Engineer: The target is the regulatory protein GemA, or possibly one domain of it, and the binder is a 68-residue minibinder.

Target sequence: MPRQAASHRNAELAQIHIAKTQLGMEDDAYRNILWTIGRVRSSKDLDWAGRKRVLDHMRACGWKPERKRDPAGTALADDAQSRKIRAIWLALHDAGVVRNASEQSLLAYVKRQTGVAALDWLKMDQASKVIEALKRWAARSGVMLES

Starting binder: SSSSSASLRKARRLLSYFARIIKDDDEDEEAKRAQKALLASMSPEERADGLDYSYRILSNGYFLELDQ

Where does the binder sit?

Analyst: Every structure and binding outcome here is a computational prediction, not a measurement. The binder's three helices lie across a largely helical site. Its first and third helices meet the target's A14, H17, I18 and T21, and also reach target W121. An acidic binder loop faces target R31 and S42 to K44. Each step alters the parent sequence, meaning the best binder so far, and is judged against it.

Engineer: The first step is D26P, in that loop. What happens?

Analyst: It is predicted to be severely damaging. Binder D26 rests against target H17 and R31, and with proline the binder has no reliable placement. Proline removes a negative charge beside an arginine and restricts the backbone, and either could upset the loop.

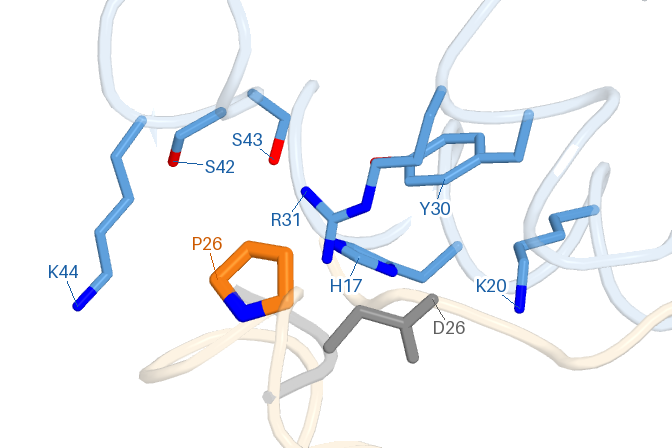
D26P is overlaid on the parent pose near target H17, K20 and R31, with the old side chain gray, the new one orange and target residues blue. The close-ups each come from a single predicted structure, whose polar contacts are dashed; the text follows the consensus of the predictions, so the two can differ.

Engineer: How does A11L+I21R+E45N fare?

Analyst: It is far inferior by the score. In the parent, binder A11 lies against target W121 and binder I21 against target H17, while binder E45 has no consistent partner. The variant's position is uncertain. Leucine may crowd the tryptophan, or arginine may suit the histidine poorly, but the effects cannot be separated.

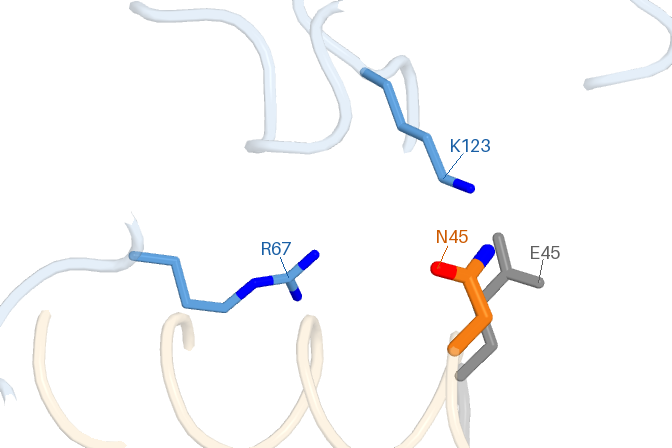
E45N is overlaid on the parent pose with target R67 and K123.

Engineer: What about L39E+E45L+R56H?

Analyst: Heavy damage is predicted, with no dependable binding arrangement. Binder L39, which touches target T21, becomes charged. Binder R56 hydrogen-bonds to the backbone of target L76 and A77, which a shorter histidine may not reach. Any of the three replacements could contribute.

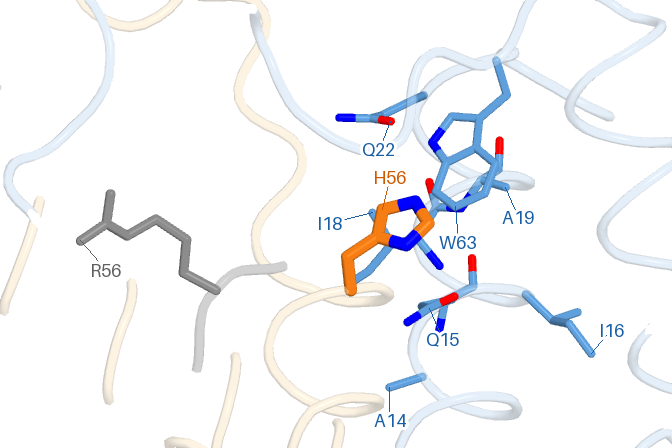
R56H is overlaid on the parent pose, with target Q15, I18 and W63 among the residues drawn.

Engineer: And A11E alone, in the first helix?

Analyst: This is far inferior by the score, and the docking becomes unreliable. Binder A11 offers only a methyl group to the ring of target W121. A close fit requiring a small side chain would explain both this result and the leucine variant, with charge perhaps an added cost here.

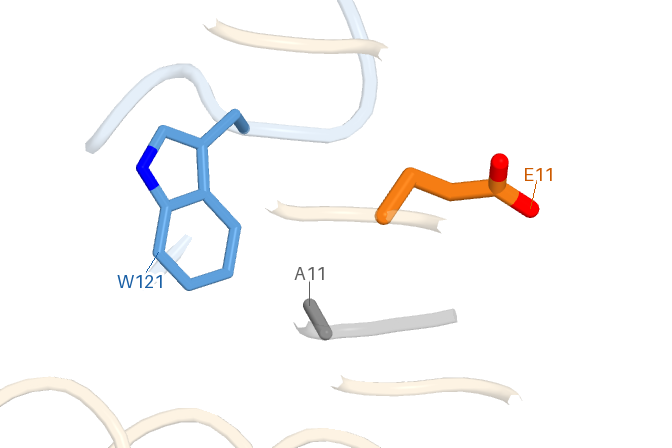
A11E is overlaid on the parent pose beside target W121.

Engineer: What does K23I do at the end of that helix?

Analyst: It is predicted to be very damaging, leaving the complex poorly defined. Binder K23 makes a backbone hydrogen bond to target K44. Isoleucine keeps the same backbone atoms, so the contact alone does not explain this. Its branched side chain may disfavor the local conformation.

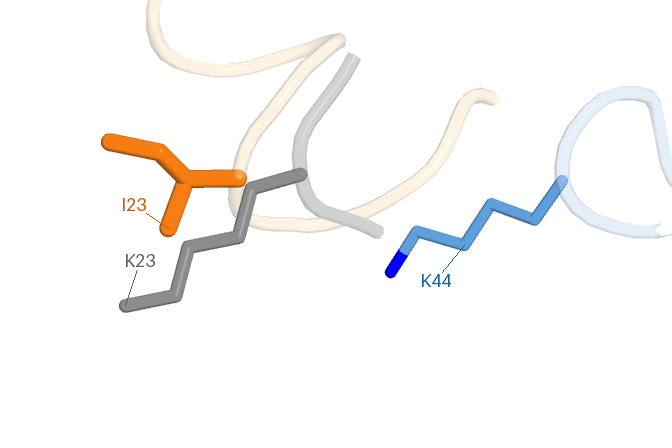
K23I is overlaid on the parent pose beside target K44.

Engineer: Next is L58F, in the third helix.

Analyst: It is predicted to be tolerated, with no real gain. The phenylalanine sits against target A14, as the leucine does. The binder shifts, losing the contact of its S7 with target W121 and the hydrogen bond from its R56 to target A77. There seems to be room for a larger hydrophobic group, but the parent stays.

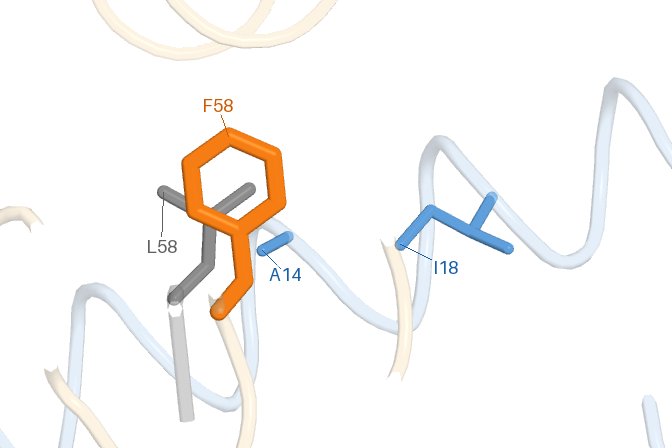
L58F is shown with target A14 and I18.

Engineer: How about L8V+L51Q+G61N?

Analyst: The combination is inferior by the score. Binder position 8 leaves target A118 and only grazes W121. Binder Q51 hydrogen-bonds to target Q22 but loses the leucine's contact with target T21, and binder position 61 remains peripheral. Elsewhere, binder Y55 loses target W63, and binder K32 approaches the similarly charged target K20. The new hydrogen bond apparently fails to repay the lost packing.

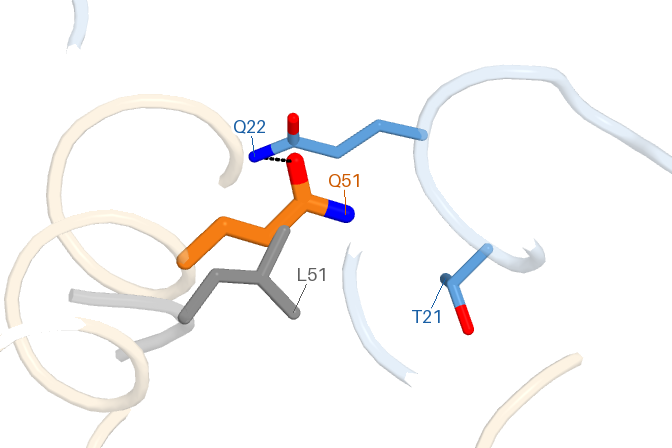
L51Q is shown with target T21 and Q22.

Engineer: What comes of E46M+D49T+E65K?

Analyst: The prediction is severely damaging, with no trustworthy placement. Of these binder residues, only D49 has a steady contact, with target W121. Three acidic side chains disappear together, which might matter against a target rich in arginine and lysine, but no single cause is isolated.

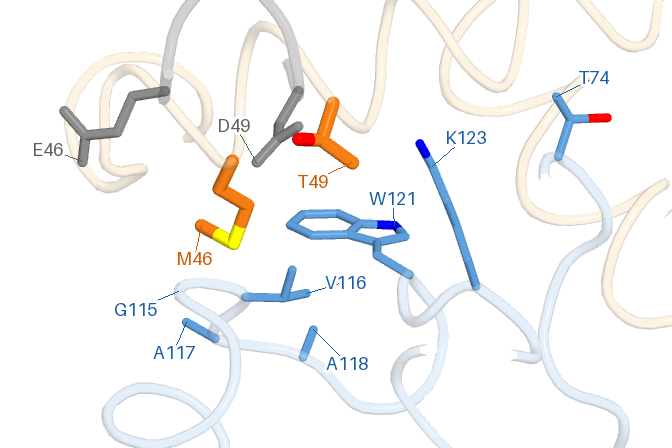
D49T and E46M are shown with target residues including T74, W121 and K123.

Engineer: And R56A by itself?

Analyst: By the score it is far inferior, and the binder no longer docks convincingly. Alanine cannot reproduce the hydrogen bonds from binder R56 to the backbone of target L76 and A77, or its reach along L76. The arginine therefore looks like an anchor.

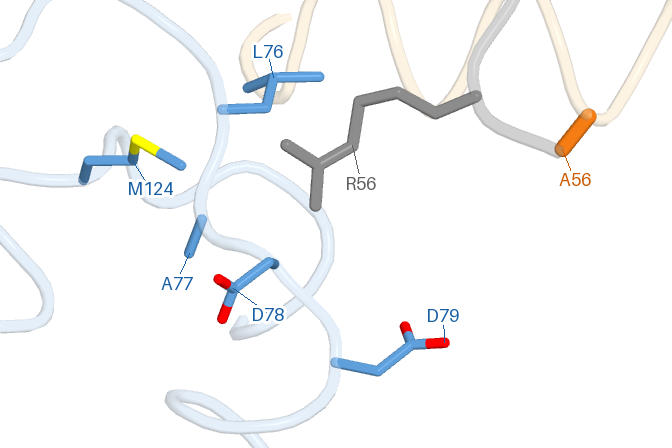
R56A is overlaid on the parent pose near target L76, A77 and D78.

Engineer: What is the outcome for I22F+D26E+R56Y?

Analyst: It is predicted to be highly damaging, and the orientation is left in doubt. Binder I22, against target A14 and H17, becomes bulkier, and the acid at binder position 26 lengthens. Losing the arginine could suffice, given R56A, so this says little about the other replacements.

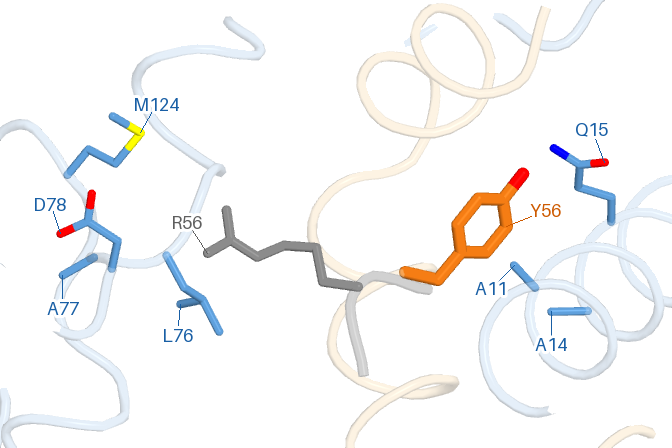
R56Y is shown with target residues including Q15, L76 and A77.

Engineer: Now F18E, in the first helix?

Analyst: That one is far inferior by the score, with no credible bound arrangement. Binder F18 covers target H17, I18 and T21 on one helical face. Glutamate probably fails because it puts a charge where a broad nonpolar ring fits.

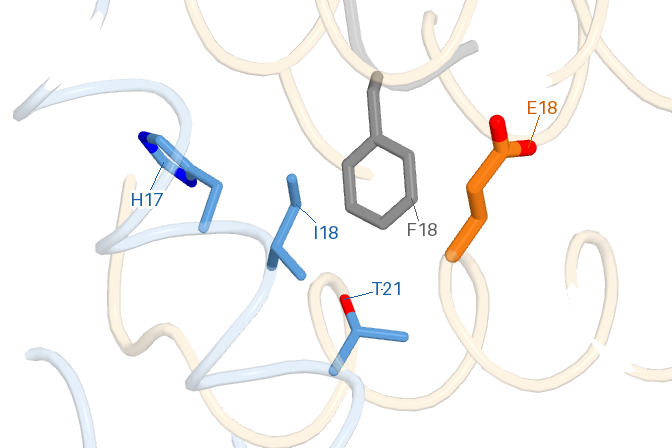
F18E is overlaid on the parent pose with target H17, I18 and T21.

Engineer: How does D49L compare?

Analyst: It is essentially level by the score, so it is not kept. Leucine retains the aspartate's contact with target W121 and adds target L76, while binder S7 loses W121. The charge at binder position 49 thus seems dispensable in this parent.

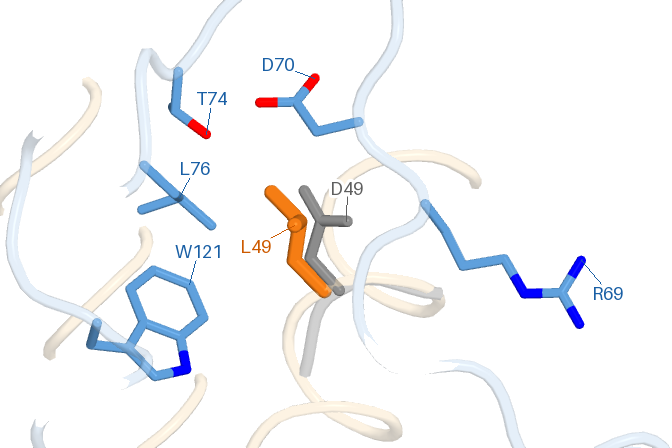
D49L is shown near target T74, L76 and W121, with the old binder overlaid on the new pose.

Engineer: And L66N, near the binder's C-terminus?

Analyst: The replacement is predicted to be tolerated, without benefit. Neither side chain engages the target consistently. The binder moves, parting its S7 from target W121 and its D52 from target R67 at little apparent cost. The parent is unchanged.

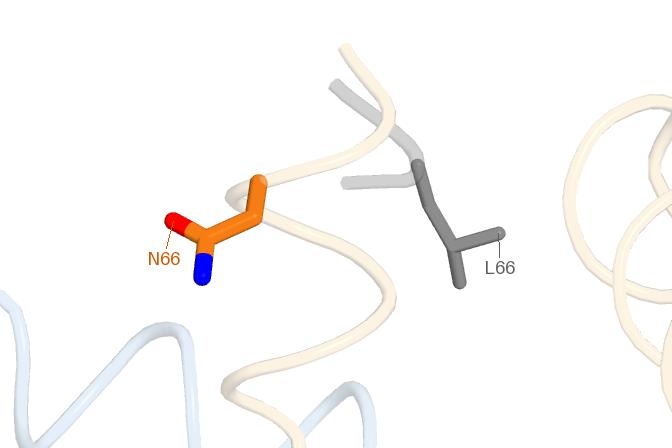
L66N is shown with the old binder overlaid on the new pose and no target residue close enough to draw.

Engineer: What about G50F, in the third helix?

Analyst: It is predicted to be damaging. Neither glycine nor phenylalanine has a steady target partner, yet the binder shifts. Its F18 loses target T21, its S7 loses target W121 and its D52 loses target R67. The added bulk may disturb the arrangement of the binder's own helices.

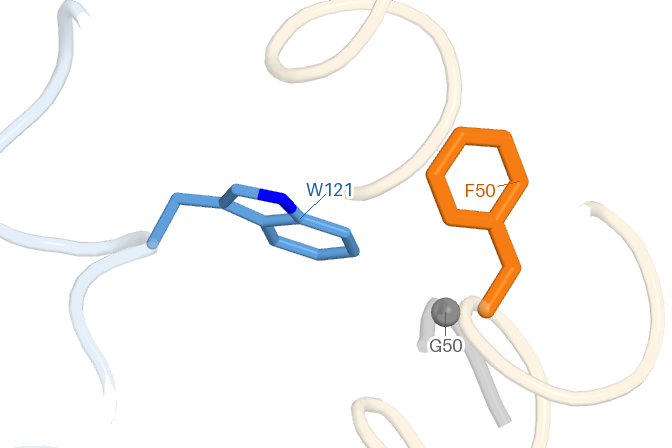
G50F is shown with target W121.

Engineer: The next step is D25Y+Q35L+L58A.

Analyst: It comes out inferior by the score. Binder D25 hydrogen-bonds to target S42 and S43, whereas the tyrosine lies against target H17. Binder L35 reaches target H17 and I18, and binder position 58 moves from target A14 to target S7 and H8. In the shifted complex, binder F18 trades target T21 for A14. The new contacts apparently do not compensate, though no one replacement can be blamed.

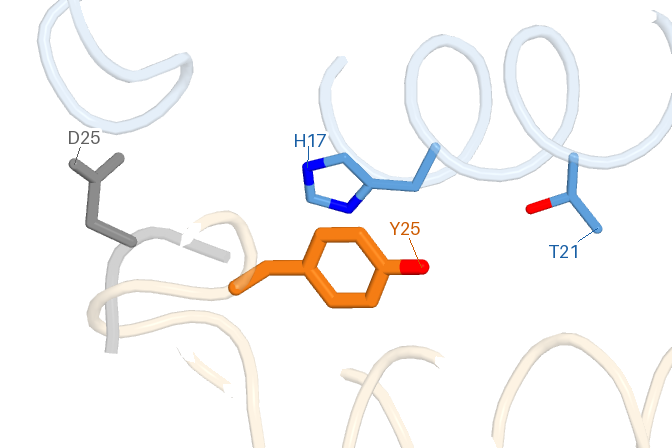
D25Y is shown with target H17 and T21, with the old binder overlaid on the new pose.

Engineer: What does S7N do?

Analyst: It is predicted to be tolerated, leaving things about even, and the parent stands. Binder S7 touches target W121, while asparagine finds no lasting partner. That suggests the serine contact contributes little.

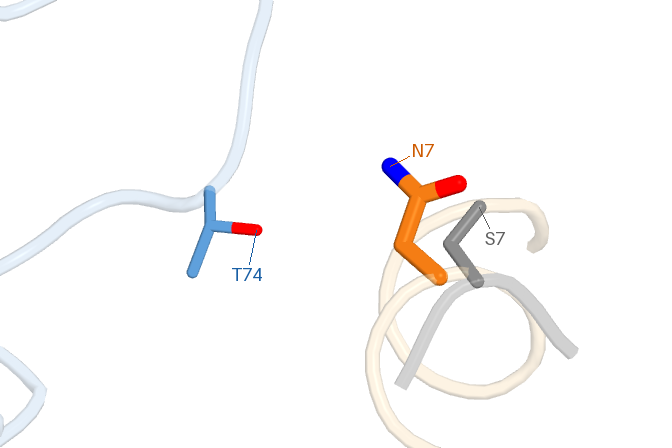
S7N is shown near target T74, with the old binder overlaid on the new pose.

Engineer: And I22V, in the first helix?

Analyst: It is superior by the score and becomes the parent sequence. Binder I22 touches target A14 and H17, whereas valine meets target N10, L13 and A14. The binder repositions, giving up its S7 contact with target W121, its D52 contact with target R67 and its R56 bond to target A77. A slightly smaller hydrophobic side chain may seat better along this target helix.

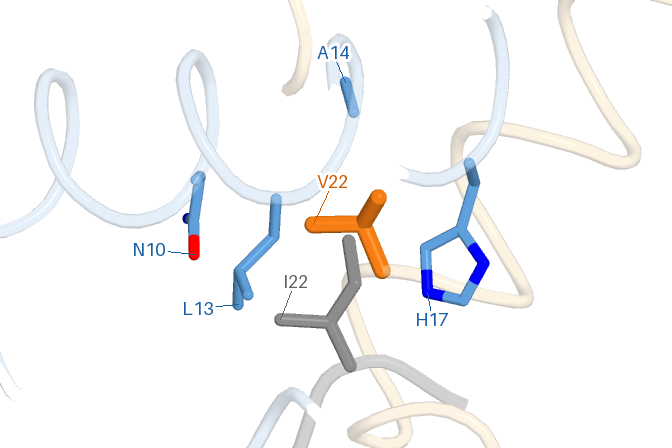
I22V is shown with target N10, L13, A14 and H17.

Engineer: On that parent, how does A48L+L51F+N60K fare?

Analyst: The set is predicted to be advantageous and is carried forward. Binder F51 keeps the leucine's contacts with target T21 and Q22, using a broader surface. Binder L48 brushes target R67 instead of K68, and binder K60 just reaches target D79. As the pose adjusts, binder S7, L8 and V22 gain target W121, A118 and H17 respectively. Binder L39 leaves target T21, and binder K32 moves away from the positive target R31. The ring may improve packing, but the credit belongs to the whole set.

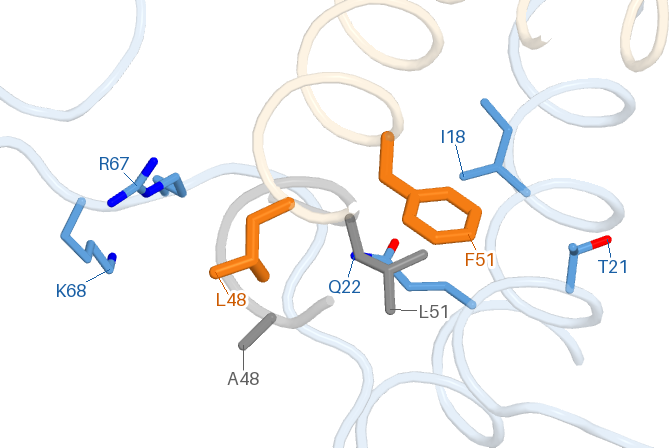
L51F and A48L are shown with target I18, T21, Q22, R67 and K68.

Engineer: What about Q35I, in the second helix?

Analyst: It is inferior by the score, so the glutamine stays. Both side chains only skim target T21, and the contacts do not explain the decline.

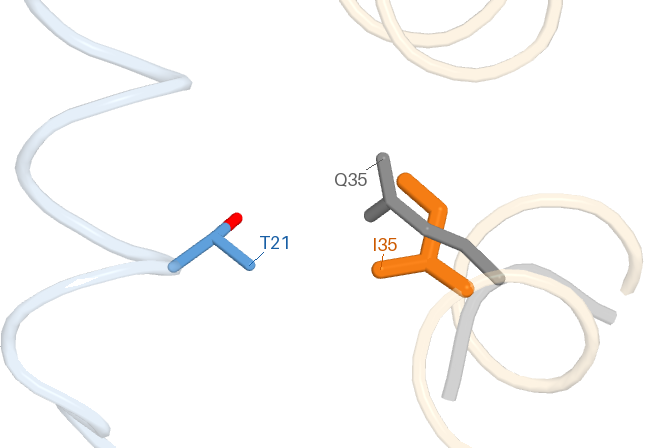
Q35I is shown with target T21.

Engineer: Which design is best overall?

Analyst: The one carrying I22V+A48L+L51F+N60K. It is far superior to the start by the score, and its interface is confidently predicted.

Final binder: SSSSSASLRKARRLLSYFARIVKDDDEDEEAKRAQKALLASMSPEERLDGFDYSYRILSKGYFLELDQ

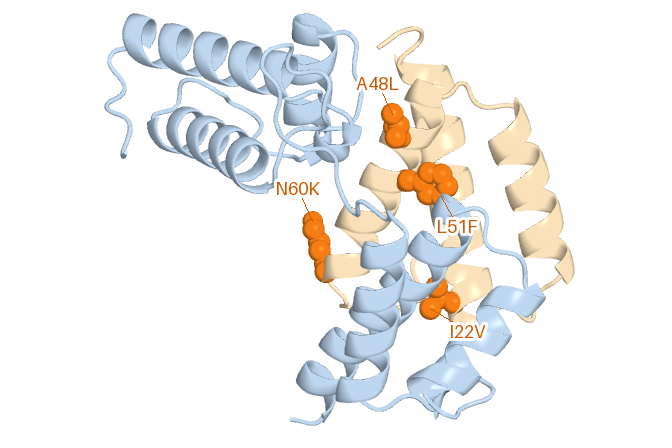
The whole final complex shows the target in pale blue, the binder in pale orange and the side chains that differ from the start as orange spheres.

Engineer: So what does this target want from a binder?

Analyst: The predictions favor nonpolar cover along the target helix from L13 to Q22. That means an aromatic ring at binder position 18, a compact valine at 22, and sizeable hydrophobic side chains at 51 and 58. Binder Y55 extends the cover to target W63 and P65, and target W121 is best met by a small residue at binder position 11.

They also favor specific polar partners. Binder R56 bonds to the backbone of target L76 and A77. In the final model, binder D25 bonds to target R31, S42 and S43, and binder D26 pairs with target K20. Binder E45 and D49 form salt bridges with target K123, although leucine at 49 is tolerated in the starting binder.

The predictions argue against acids at binder positions 11 and 18, proline at 26, isoleucine at 23 or 35, bulk at 50 and any loss of R56. Binder positions 7 and 66 appear more forgiving.